# Side-chain swaps in a nanobody against FliT

Target, flagellar protein FliT from Pontibacillus: MSQVQKLHEVTSQLYELIQEEPKTEDREEIIEKVNDLLDKREVLLQDIQGPYSEEEKQLGKEIVHMDQYVQERTNALMKQVKMDIARTKKQKSSNQKYTNPYQNVSNYDGMFMDQKK

Starting nanobody: QVQLVESGGGLVQAGGSLRLSCAASGSTSNIFLMGWYRQAPGKQREVVATSTRGGSTKYADSVKGRFTISRDNDKNTVDLQMNNLKPEDTADYYCRAGLLTEEGLQPSYWGQGTQVTVSS

Co-folded model of the target and the binder:
Amino acid sequence: MSQVQKLHEVTSQLYELIQEEPKTEDREEIIEKVNDLLDKREVLLQDIQGPYSEEEKQLGKEIVHMDQYVQERTNALMKQVKMDIARTKKQKSSNQKYTNPYQNVSNYDGMFMDQKK
Amino acid sequence: QVQLVESGGGLVQAGGSLRLSCAASGSTSNIFLMGWYRQAPGKQREVVATSTRGGSTKYADSVKGRFTISRDNDKNTVDLQMNNLKPEDTADYYCRAGLLTEEGLQPSYWGQGTQVTVSS
């Protein structure tokens, strides 16, 4: 399987993972899986280079289209997490169980995420 | 379209240091990877170090611990700090930018290269 095919597979898994709105009890598990998939994408991107076959070019288009949806859904999840953190902070300042898994992906721009925020 | 301009090459004695710089201009928002590659006479071009826009880095085994890649996404530059240089590091060094757009994966852009010569 080429590196582009692997990238497409990981992006497809991410796309499928975020199709459904997570239940509150599942949120932490979903967030962890999202972070794992994003980390896998970073590793795969290191090895993406041409020349590309026609299949790889088509897979690239599909990756970009899925990634646009992923960006929208992860931004929505981020907003929900920020609201939950703000609500918990008002009620109990000592509870630090929640971490913001999207701290490194705020304003996520598909495959071209900007780390200088 | 993306243009890449390398600088910083030259002649240095073994054990010395050089810093290479590559500046990207043009349609840079779609660059997912920038990196340094090298080609010694009679050899194939090989990867030296790469950095994703997300900050992940990778190095060839032969340069780990001696070379450091750094990327500035605001300036669209990628630098390669080369320390403890060896004669085996003598090569033409090329900057690469990988692009993925709404039109899919694009051919990589390459700089014209900068020569590094390490004398014994």
């Amino acid at each position: 399987m080429s590196q582009v095919q692997k990238l497409h597979e990981v992006t497809s898994q991410l796309y499928e993972l975020i199709q459904e709105e997570p239940k509150t009890e599942d949120r932490e598990e979903i967030i962890e899986k999202v972070n794992d998939l994003l980390d896998k994408r970073e590793v795969l991107l290191q090895d993406i280079q041409g020349p590309y076959s026609e299949e790889e070019k088509q897979l690239g288009k599909e990756i970009v289209h899925m990634d646009q949806y992923v960006q929208e859904r992860t931004n929505a999840l981020m907003k929900q997490v920020k609201m939950d953190i703000a609500r918990t902070k008002k009620q109990k300042s000592s509870n630090q169980k929640y971490t913001n898994p999207y701290q490194n992906v705020s304003n996520y721009d598909g495959m071209f995420m900007d780390q200088k925020k | 379209q993306v243009q890449l301009v390398e600088s910083g090459g030259g002649l240095v004695q073994a054990g010395g240091s050089l810093r290479l710089s590559c500046a990207a201009s043009g349609s840079t928002s779609n660059i997912f990877l920038m990196g340094w590659y090298r080609q010694a006479p009679g050899k194939q071009r090989e990867v030296v170090a790469t950095s994703t826009r997300g900050g992940s880095t990778k190095y060839a085994d032969s340069v780990k611990g001696r070379f450091t890649i750094s990327r500035d996404n605001d300036k669209n530059t990628v630098d390669l700090q080369m320390n403890n240089l060896k004669p085996e590091d003598t090569a033409d060094y090329y900057c690469r930018a990988g692009l993925l757009t709404e039109e899919g994966l694009q051919p990589s852009y390459w700089g014209q290269g900068t020569q590094v010569t390490v004398s014994s």

The site spans FliT's helical surface around Gln46 and Gly60, the intervening loop, and parts of both chain ends. The nanobody's CDR2 lies against Glu42, Gln46 and Asp47, while CDR1 and CDR3 cover mostly nonpolar ground. Numbering is sequential along each chain rather than by an antibody scheme.

All structures and outcomes here are computed, not measured, and real binding may differ. Each candidate is built from and compared with the template, the best design so far. Swaps always name nanobody residues.

## S56D

Q: Ser56 in CDR2 rests against FliT's Glu42 and hydrogen-bonds to Gln46. Would you call S56D a predicted gain or loss for binding?

A: Seemingly a loss, so the template stands. The candidate has no reliable placement on FliT. A carboxylate beside the target's Glu42 probably meets charge repulsion.

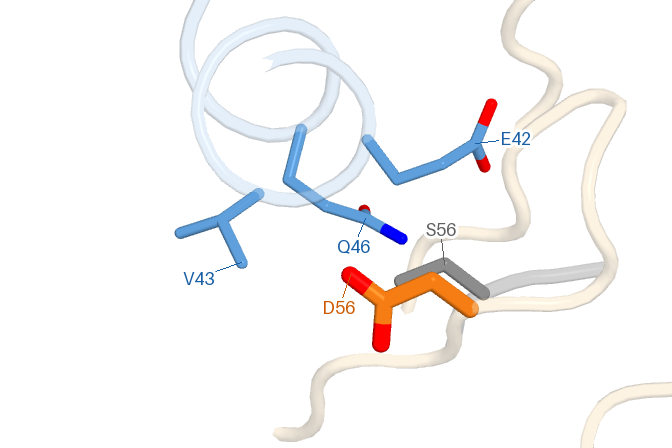
S56D laid onto the template's pose, with the old side chain gray, the new one orange, and FliT's Glu42, Val43 and Gln46 blue. These views use one predicted model apiece and draw its polar contacts as dashes; the discussion ignores those that don't recur across predictions.

## T101P

Q: Thr101 in CDR3 only grazes FliT's Val64. Might T101P be expected to bind more poorly?

A: Yes, far poorer binding is expected, with no dependable binding geometry. So light a contact hardly explains this. Proline restricts the backbone and removes an amide hydrogen, which may distort CDR3.

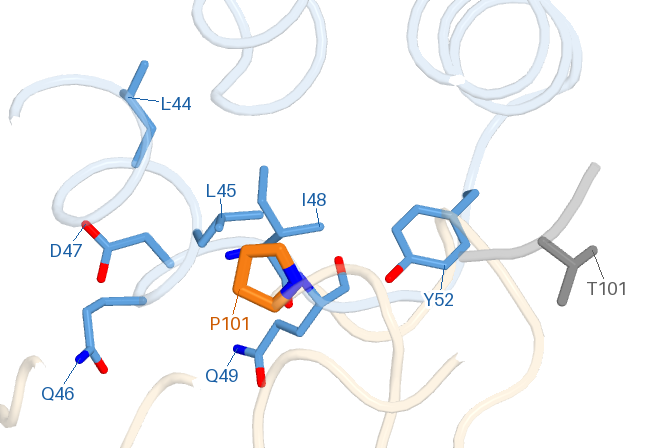
T101P laid onto the template's pose, with FliT's Leu44 to Gln49 and Tyr52.

## F32Y and R53S

Q: Phe32 in CDR1 sits against FliT's Leu45, Ile48 and Phe112, while Arg53 in CDR2 has no lasting contact. Would ordering F32Y with R53S give me a better predicted binder?

A: No, a worse one, whose position on FliT is uncertain. Tyrosine's hydroxyl may suit that nonpolar patch poorly, but the paired swaps cannot be judged separately.

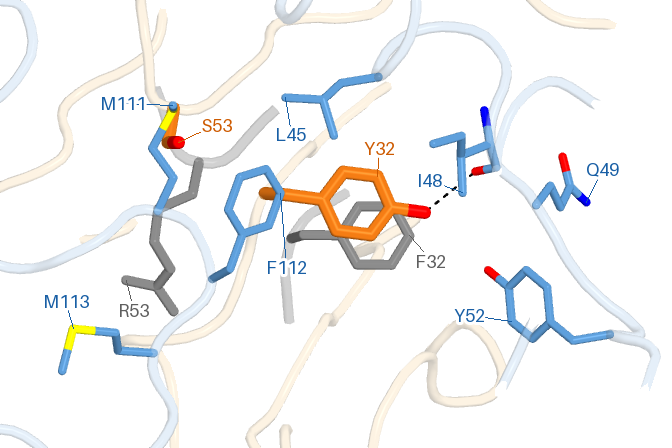
F32Y and R53S, with FliT residues including Leu45, Ile48 and Phe112.

## I31L

Q: Ile31 in CDR1 makes no consistent contact with FliT. Is I31L a predicted gain or loss, in your view?

A: Seemingly a large loss, leaving no convincing complex. Contacts do not explain it. Perhaps isoleucine's branching close to the backbone helps shape the loop that presents Phe32.

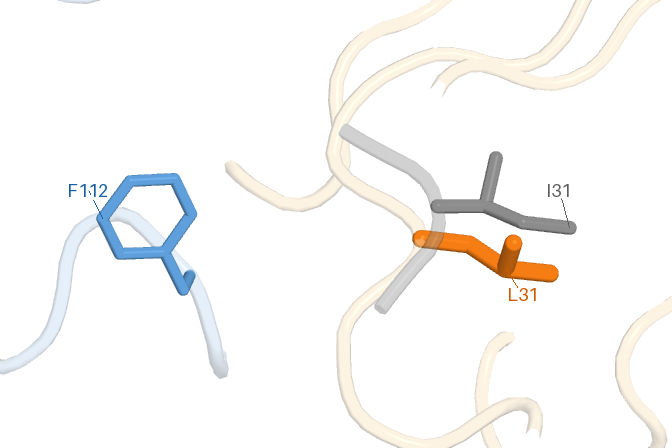
I31L, with FliT's Phe112.

## E102P and L105F

Q: In CDR3, Glu102 brushes FliT's Lys61, Val64 and Gln68, and Leu105 nestles against Val4, Tyr52 and Gly60. Might E102P with L105F be expected to bind more poorly?

A: No; it is predicted to bind far better and becomes the template. Phe105 keeps leucine's partners and also reaches the target's Ile48, while Pro102 skims Lys61 and Val64. The ring may fill the space over Gly60 more fully, and proline may stiffen the loop, though this candidate cannot divide the credit.

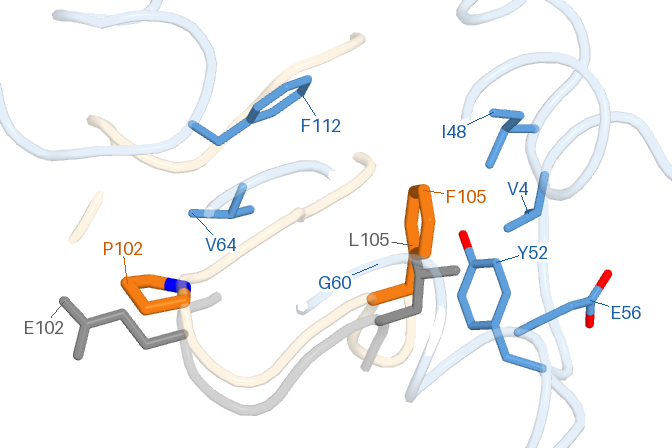
E102P and L105F, with FliT residues including Val4, Ile48, Tyr52, Gly60 and Val64.

## L33V and G54I

Q: Leu33 in CDR1 leans on FliT's Gln46, and Gly54 in CDR2 is in faint contact with its Glu42 and Tyr108. Would ordering L33V with G54I give me a better predicted binder?

A: Yes, a better one, and both swaps enter the template. Ile54 lies against the target's Glu42, while Val33 only grazes Leu45 and Gln46. The nanobody's Ser56 trades its side-chain hydrogen bond to Gln46 for one to Glu42. A closer fit around the glutamate may be responsible, but neither swap is tested alone.

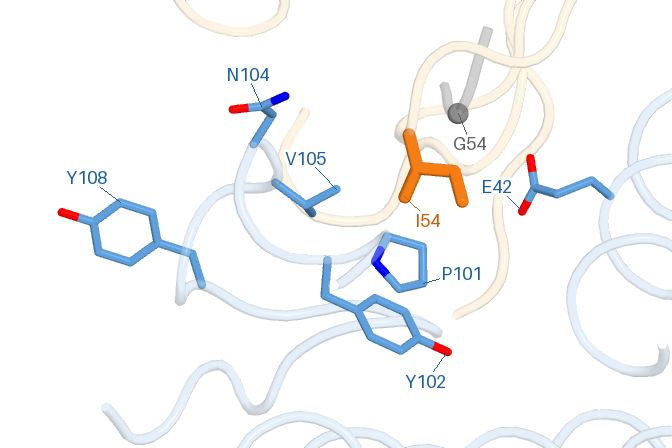
G54I, with FliT residues including Glu42 and Tyr108.

## F32Y and V33T

Q: Phe32 now rests on FliT's Leu45 and Ile48, and Val33 lightly meets Leu45 and Gln46. Is F32Y with V33T a predicted gain or loss?

A: Seemingly a large loss, with no trustworthy placement. Each swap brings a hydroxyl near nonpolar surface, where it may shed water without finding a partner. Both candidates carrying Tyr32 fare poorly, though each has another swap.

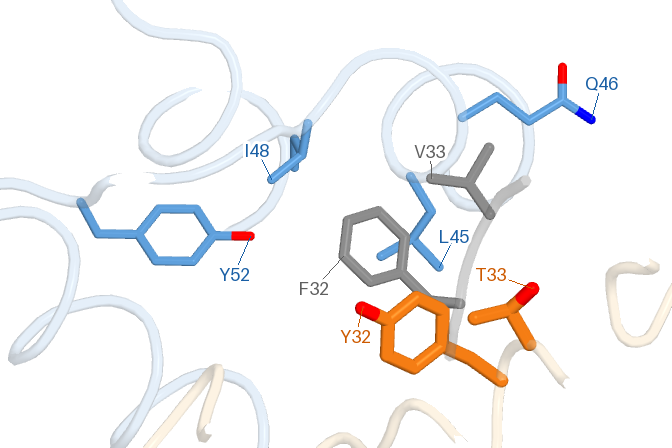
F32Y and V33T, with FliT's Leu45, Gln46, Ile48 and Tyr52.

## S29Q

Q: Ser29 in CDR1 hydrogen-bonds to Gln115 in FliT's tail. Might S29Q be expected to bind more poorly?

A: No; predicted binding is similar, and the template keeps serine. Gln29 gives up the bond and just brushes the target's Met113, Asp114 and Gln115. A bond to a possibly mobile tail may be worth little.

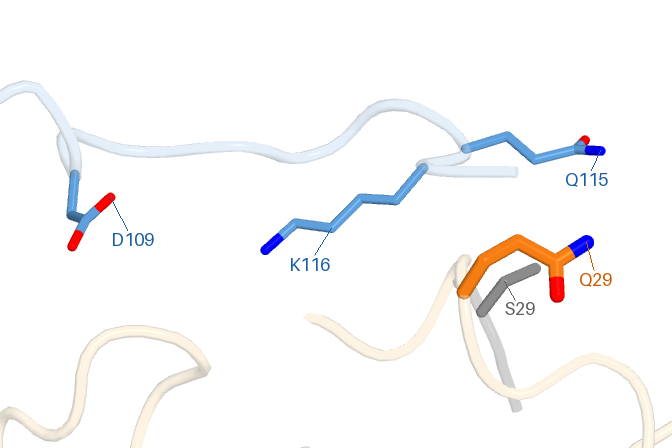
S29Q, with FliT's Asp109, Gln115 and Lys116.

## L100V

Q: Leu100 in CDR3 covers FliT's Gly60 and Val64. Would ordering L100V give me a better predicted binder?

A: No, an equivalent one, so leucine stays. Val100 meets the target's Phe112 and Met113 instead, and the nanobody's Phe105 shifts from Val4 to Leu7. One set of nonpolar contacts apparently substitutes for another.

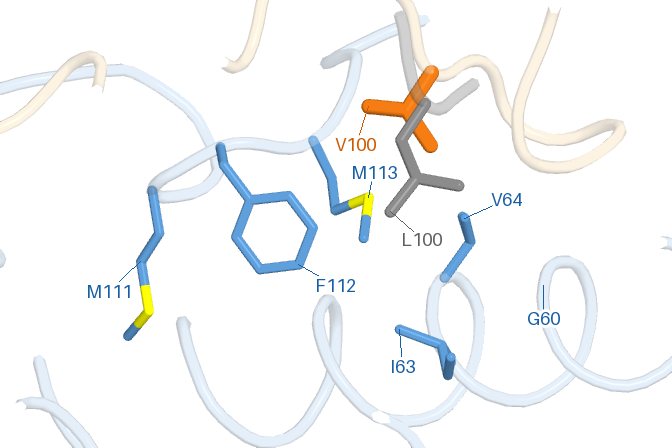
L100V, with FliT residues including Gly60, Val64, Phe112 and Met113.

## F105L

Q: Phe105 sits among FliT's Val4, Ile48, Tyr52 and Gly60. Would you call F105L a predicted gain or loss?

A: Seemingly a loss, so phenylalanine stays. Leu105 holds the other partners but no longer reaches Ile48. This lone reversal suggests that the ring's extra reach supplies at least part of the earlier gain from E102P with L105F.

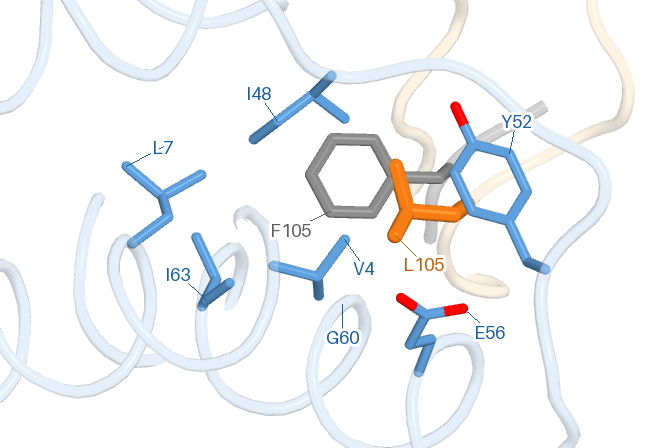
F105L, with FliT residues including Val4, Ile48, Tyr52 and Gly60.

## S29M and F105K

Q: Ser29 bonds to FliT's Gln115, and Phe105 occupies the patch between its Val4, Ile48, Tyr52 and Gly60. Might S29M with F105K be expected to bind more poorly?

A: Yes, much poorer binding is expected, and no clear arrangement emerges. Lysine is the likelier culprit, since it puts a charge on a largely nonpolar patch and position 29 tolerates glutamine. Methionine's share remains unknown.

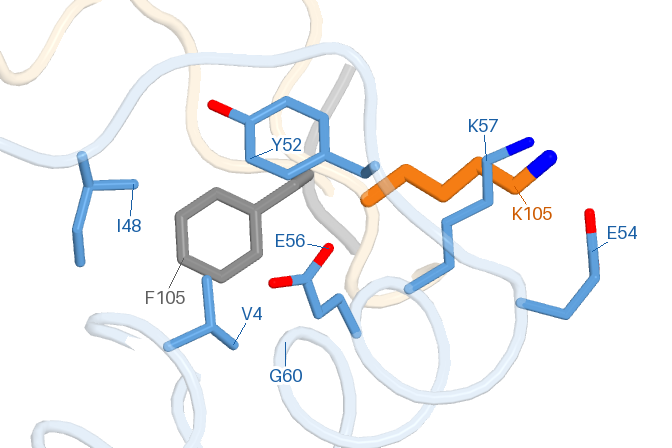
F105K laid onto the template's pose, with FliT residues including Val4, Ile48, Tyr52 and Gly60.

## T57P and P102N

Q: Thr57 in CDR2 skims FliT's Gln46, and Pro102 skims its Lys61 and Val64. Would ordering T57P with P102N give me a better predicted binder?

A: No, a worse one. Both positions keep their light contacts, and Asn102 also brushes the target's Gln68, but CDR2's contacts are reshuffled. Ser56 loses its hold on FliT's Glu42, Thr52 meets Leu45, and the backbones of Gly55 and Lys58 bond to Glu42 and Gln46, respectively. These additions apparently fail to make up for the lost serine contact, a looser CDR3, or both.

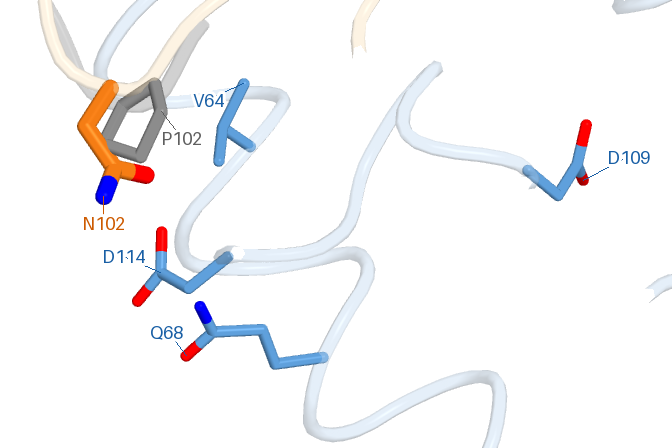
P102N, with FliT's Val64, Gln68, Asp109 and Asp114.

## S29N and K58D

Q: Ser29 bonds to FliT's Gln115, while Lys58 in CDR2 lies along its Gln46 and forms a salt bridge with Asp47. Is S29N with K58D a predicted gain or loss?

A: Seemingly a loss. The nanobody shifts on the target: Asp58 has no lasting partner, Asn29 grazes FliT's Leu45, and Ser56 loses its bond to Glu42. Reversing the charge opposite Asp47 is the probable cause, although it is not tested alone.

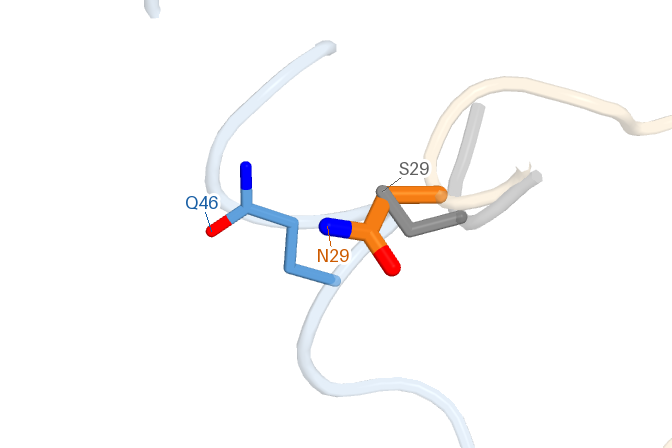
S29N, with the template laid onto the new pose and FliT's Gln46 drawn.

## T50S and S51D

Q: In CDR2, Thr50 hydrogen-bonds to FliT's Gln46, which Ser51 only brushes. Might T50S with S51D be expected to bind more poorly?

A: Yes, far poorer binding is expected, with no settled placement. Serine keeps the hydroxyl but lacks the methyl that may orient it. Position 51 usually faces into a nanobody's fold, where aspartate could be disruptive. Either swap may be responsible.

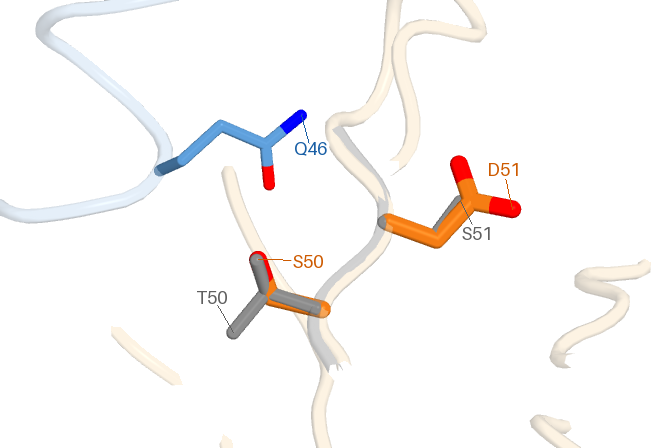
T50S and S51D laid onto the template's pose, with FliT's Gln46.

## F32L

Q: Phe32 presses against FliT's Leu45 and Ile48. Would ordering F32L give me a better predicted binder?

A: No, a much worse one that cannot be placed reliably. Because this swap comes alone, it indicates that being hydrophobic is not enough here. Together with the tyrosine candidates, it suggests a preference for a flat ring with no polar tip.

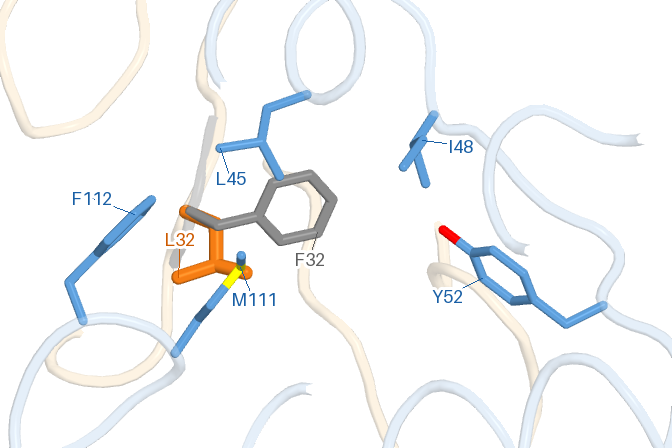
F32L laid onto the template's pose, with FliT residues including Leu45, Ile48 and Phe112.

## S108D

Q: Ser108 in CDR3 has no regular partner on FliT. Is S108D a predicted gain or loss, in your view?

A: Seemingly a gain, and it joins the template. Asp108 hydrogen-bonds to the backbone of the target's Gly50. The longer side chain probably reaches an exposed amide in that loop, which a carboxylate suits well.

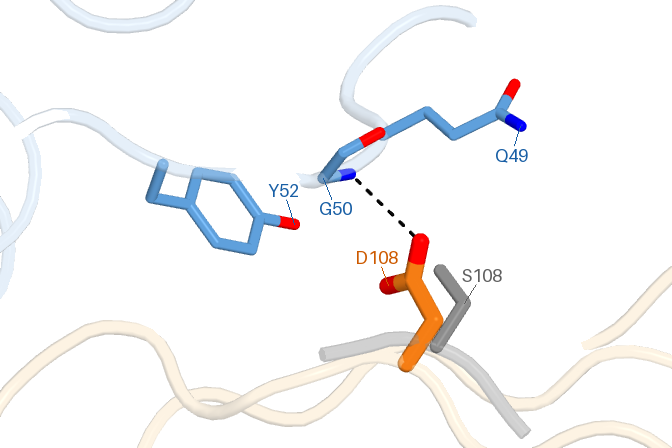
S108D, with FliT's Gln49, Gly50 and Tyr52.

## P102V and D108S

Q: Pro102 lightly touches FliT's Lys61 and Val64, and Asp108 bonds to the backbone of its Gly50. Might P102V with D108S be expected to bind more poorly?

A: Yes, poorer binding is expected, so the template stands. Val102 makes the same light contacts as proline, while Ser108 loses the bond. Undoing S108D could account for the decline, leaving valine's own effect unclear.

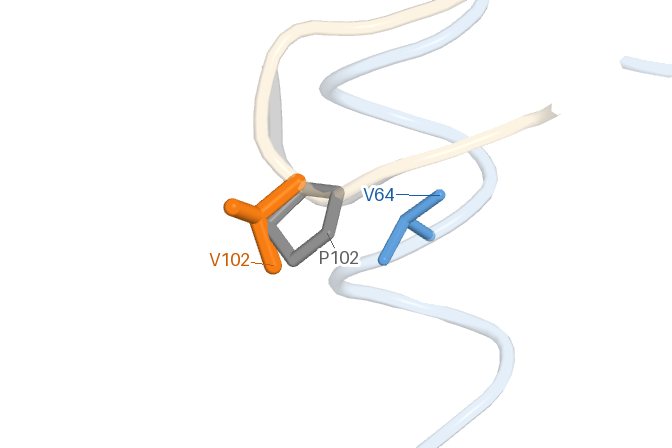
P102V, with FliT's Val64.

## What FliT asks of a binder

The best design carries L33V, G54I, E102P, L105F and S108D. It is predicted to bind far better than the starting nanobody, through a confidently modelled interface.

Final nanobody: QVQLVESGGGLVQAGGSLRLSCAASGSTSNIFVMGWYRQAPGKQREVVATSTRIGSTKYADSVKGRFTISRDNDKNTVDLQMNNLKPEDTADYYCRAGLLTPEGFQPDYWGQGTQVTVSS

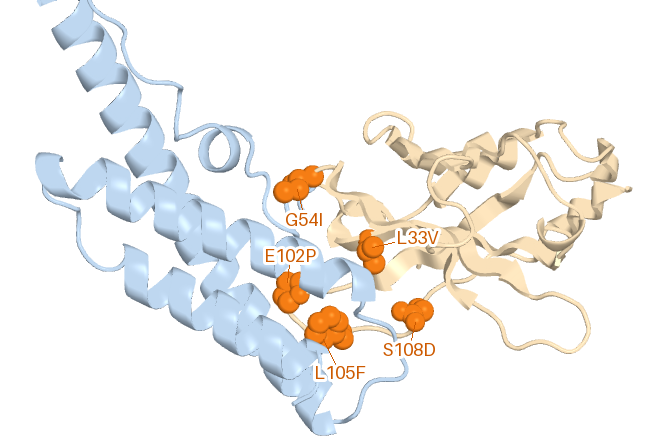
The final complex, with FliT pale blue, the nanobody pale orange, and side chains that differ from the start as orange spheres.

The predictions favor phenylalanine on either side of FliT's Ile48: the nanobody's Phe32 toward Leu45, and its Phe105 among Val4, Tyr52 and Gly60. Leucine does less well at both positions. Position 100 is more forgiving, accepting leucine or valine.

Along the target's Glu42, Gln46 and Asp47, they favor hydroxyl side chains at nanobody positions 50, 52 and 56, with lysine at 58 for the salt bridge. FliT's loop offers backbone partners, Ile48 for the nanobody's Arg96 and Gly50 for its Asp108, though Thr52 and Arg96 are never varied. Val33, Ile54 and Pro102 are worth keeping, with the caveat that each arrives in a pair.

The predictions argue against acidic residues in CDR2 near FliT's Glu42 and Asp47 and, less certainly, against polar or charged replacements for either phenylalanine. They also favor leaving the nanobody's Ile31 alone and keeping proline out of position 101, since a residue with little or no target contact may still hold a binding loop in shape.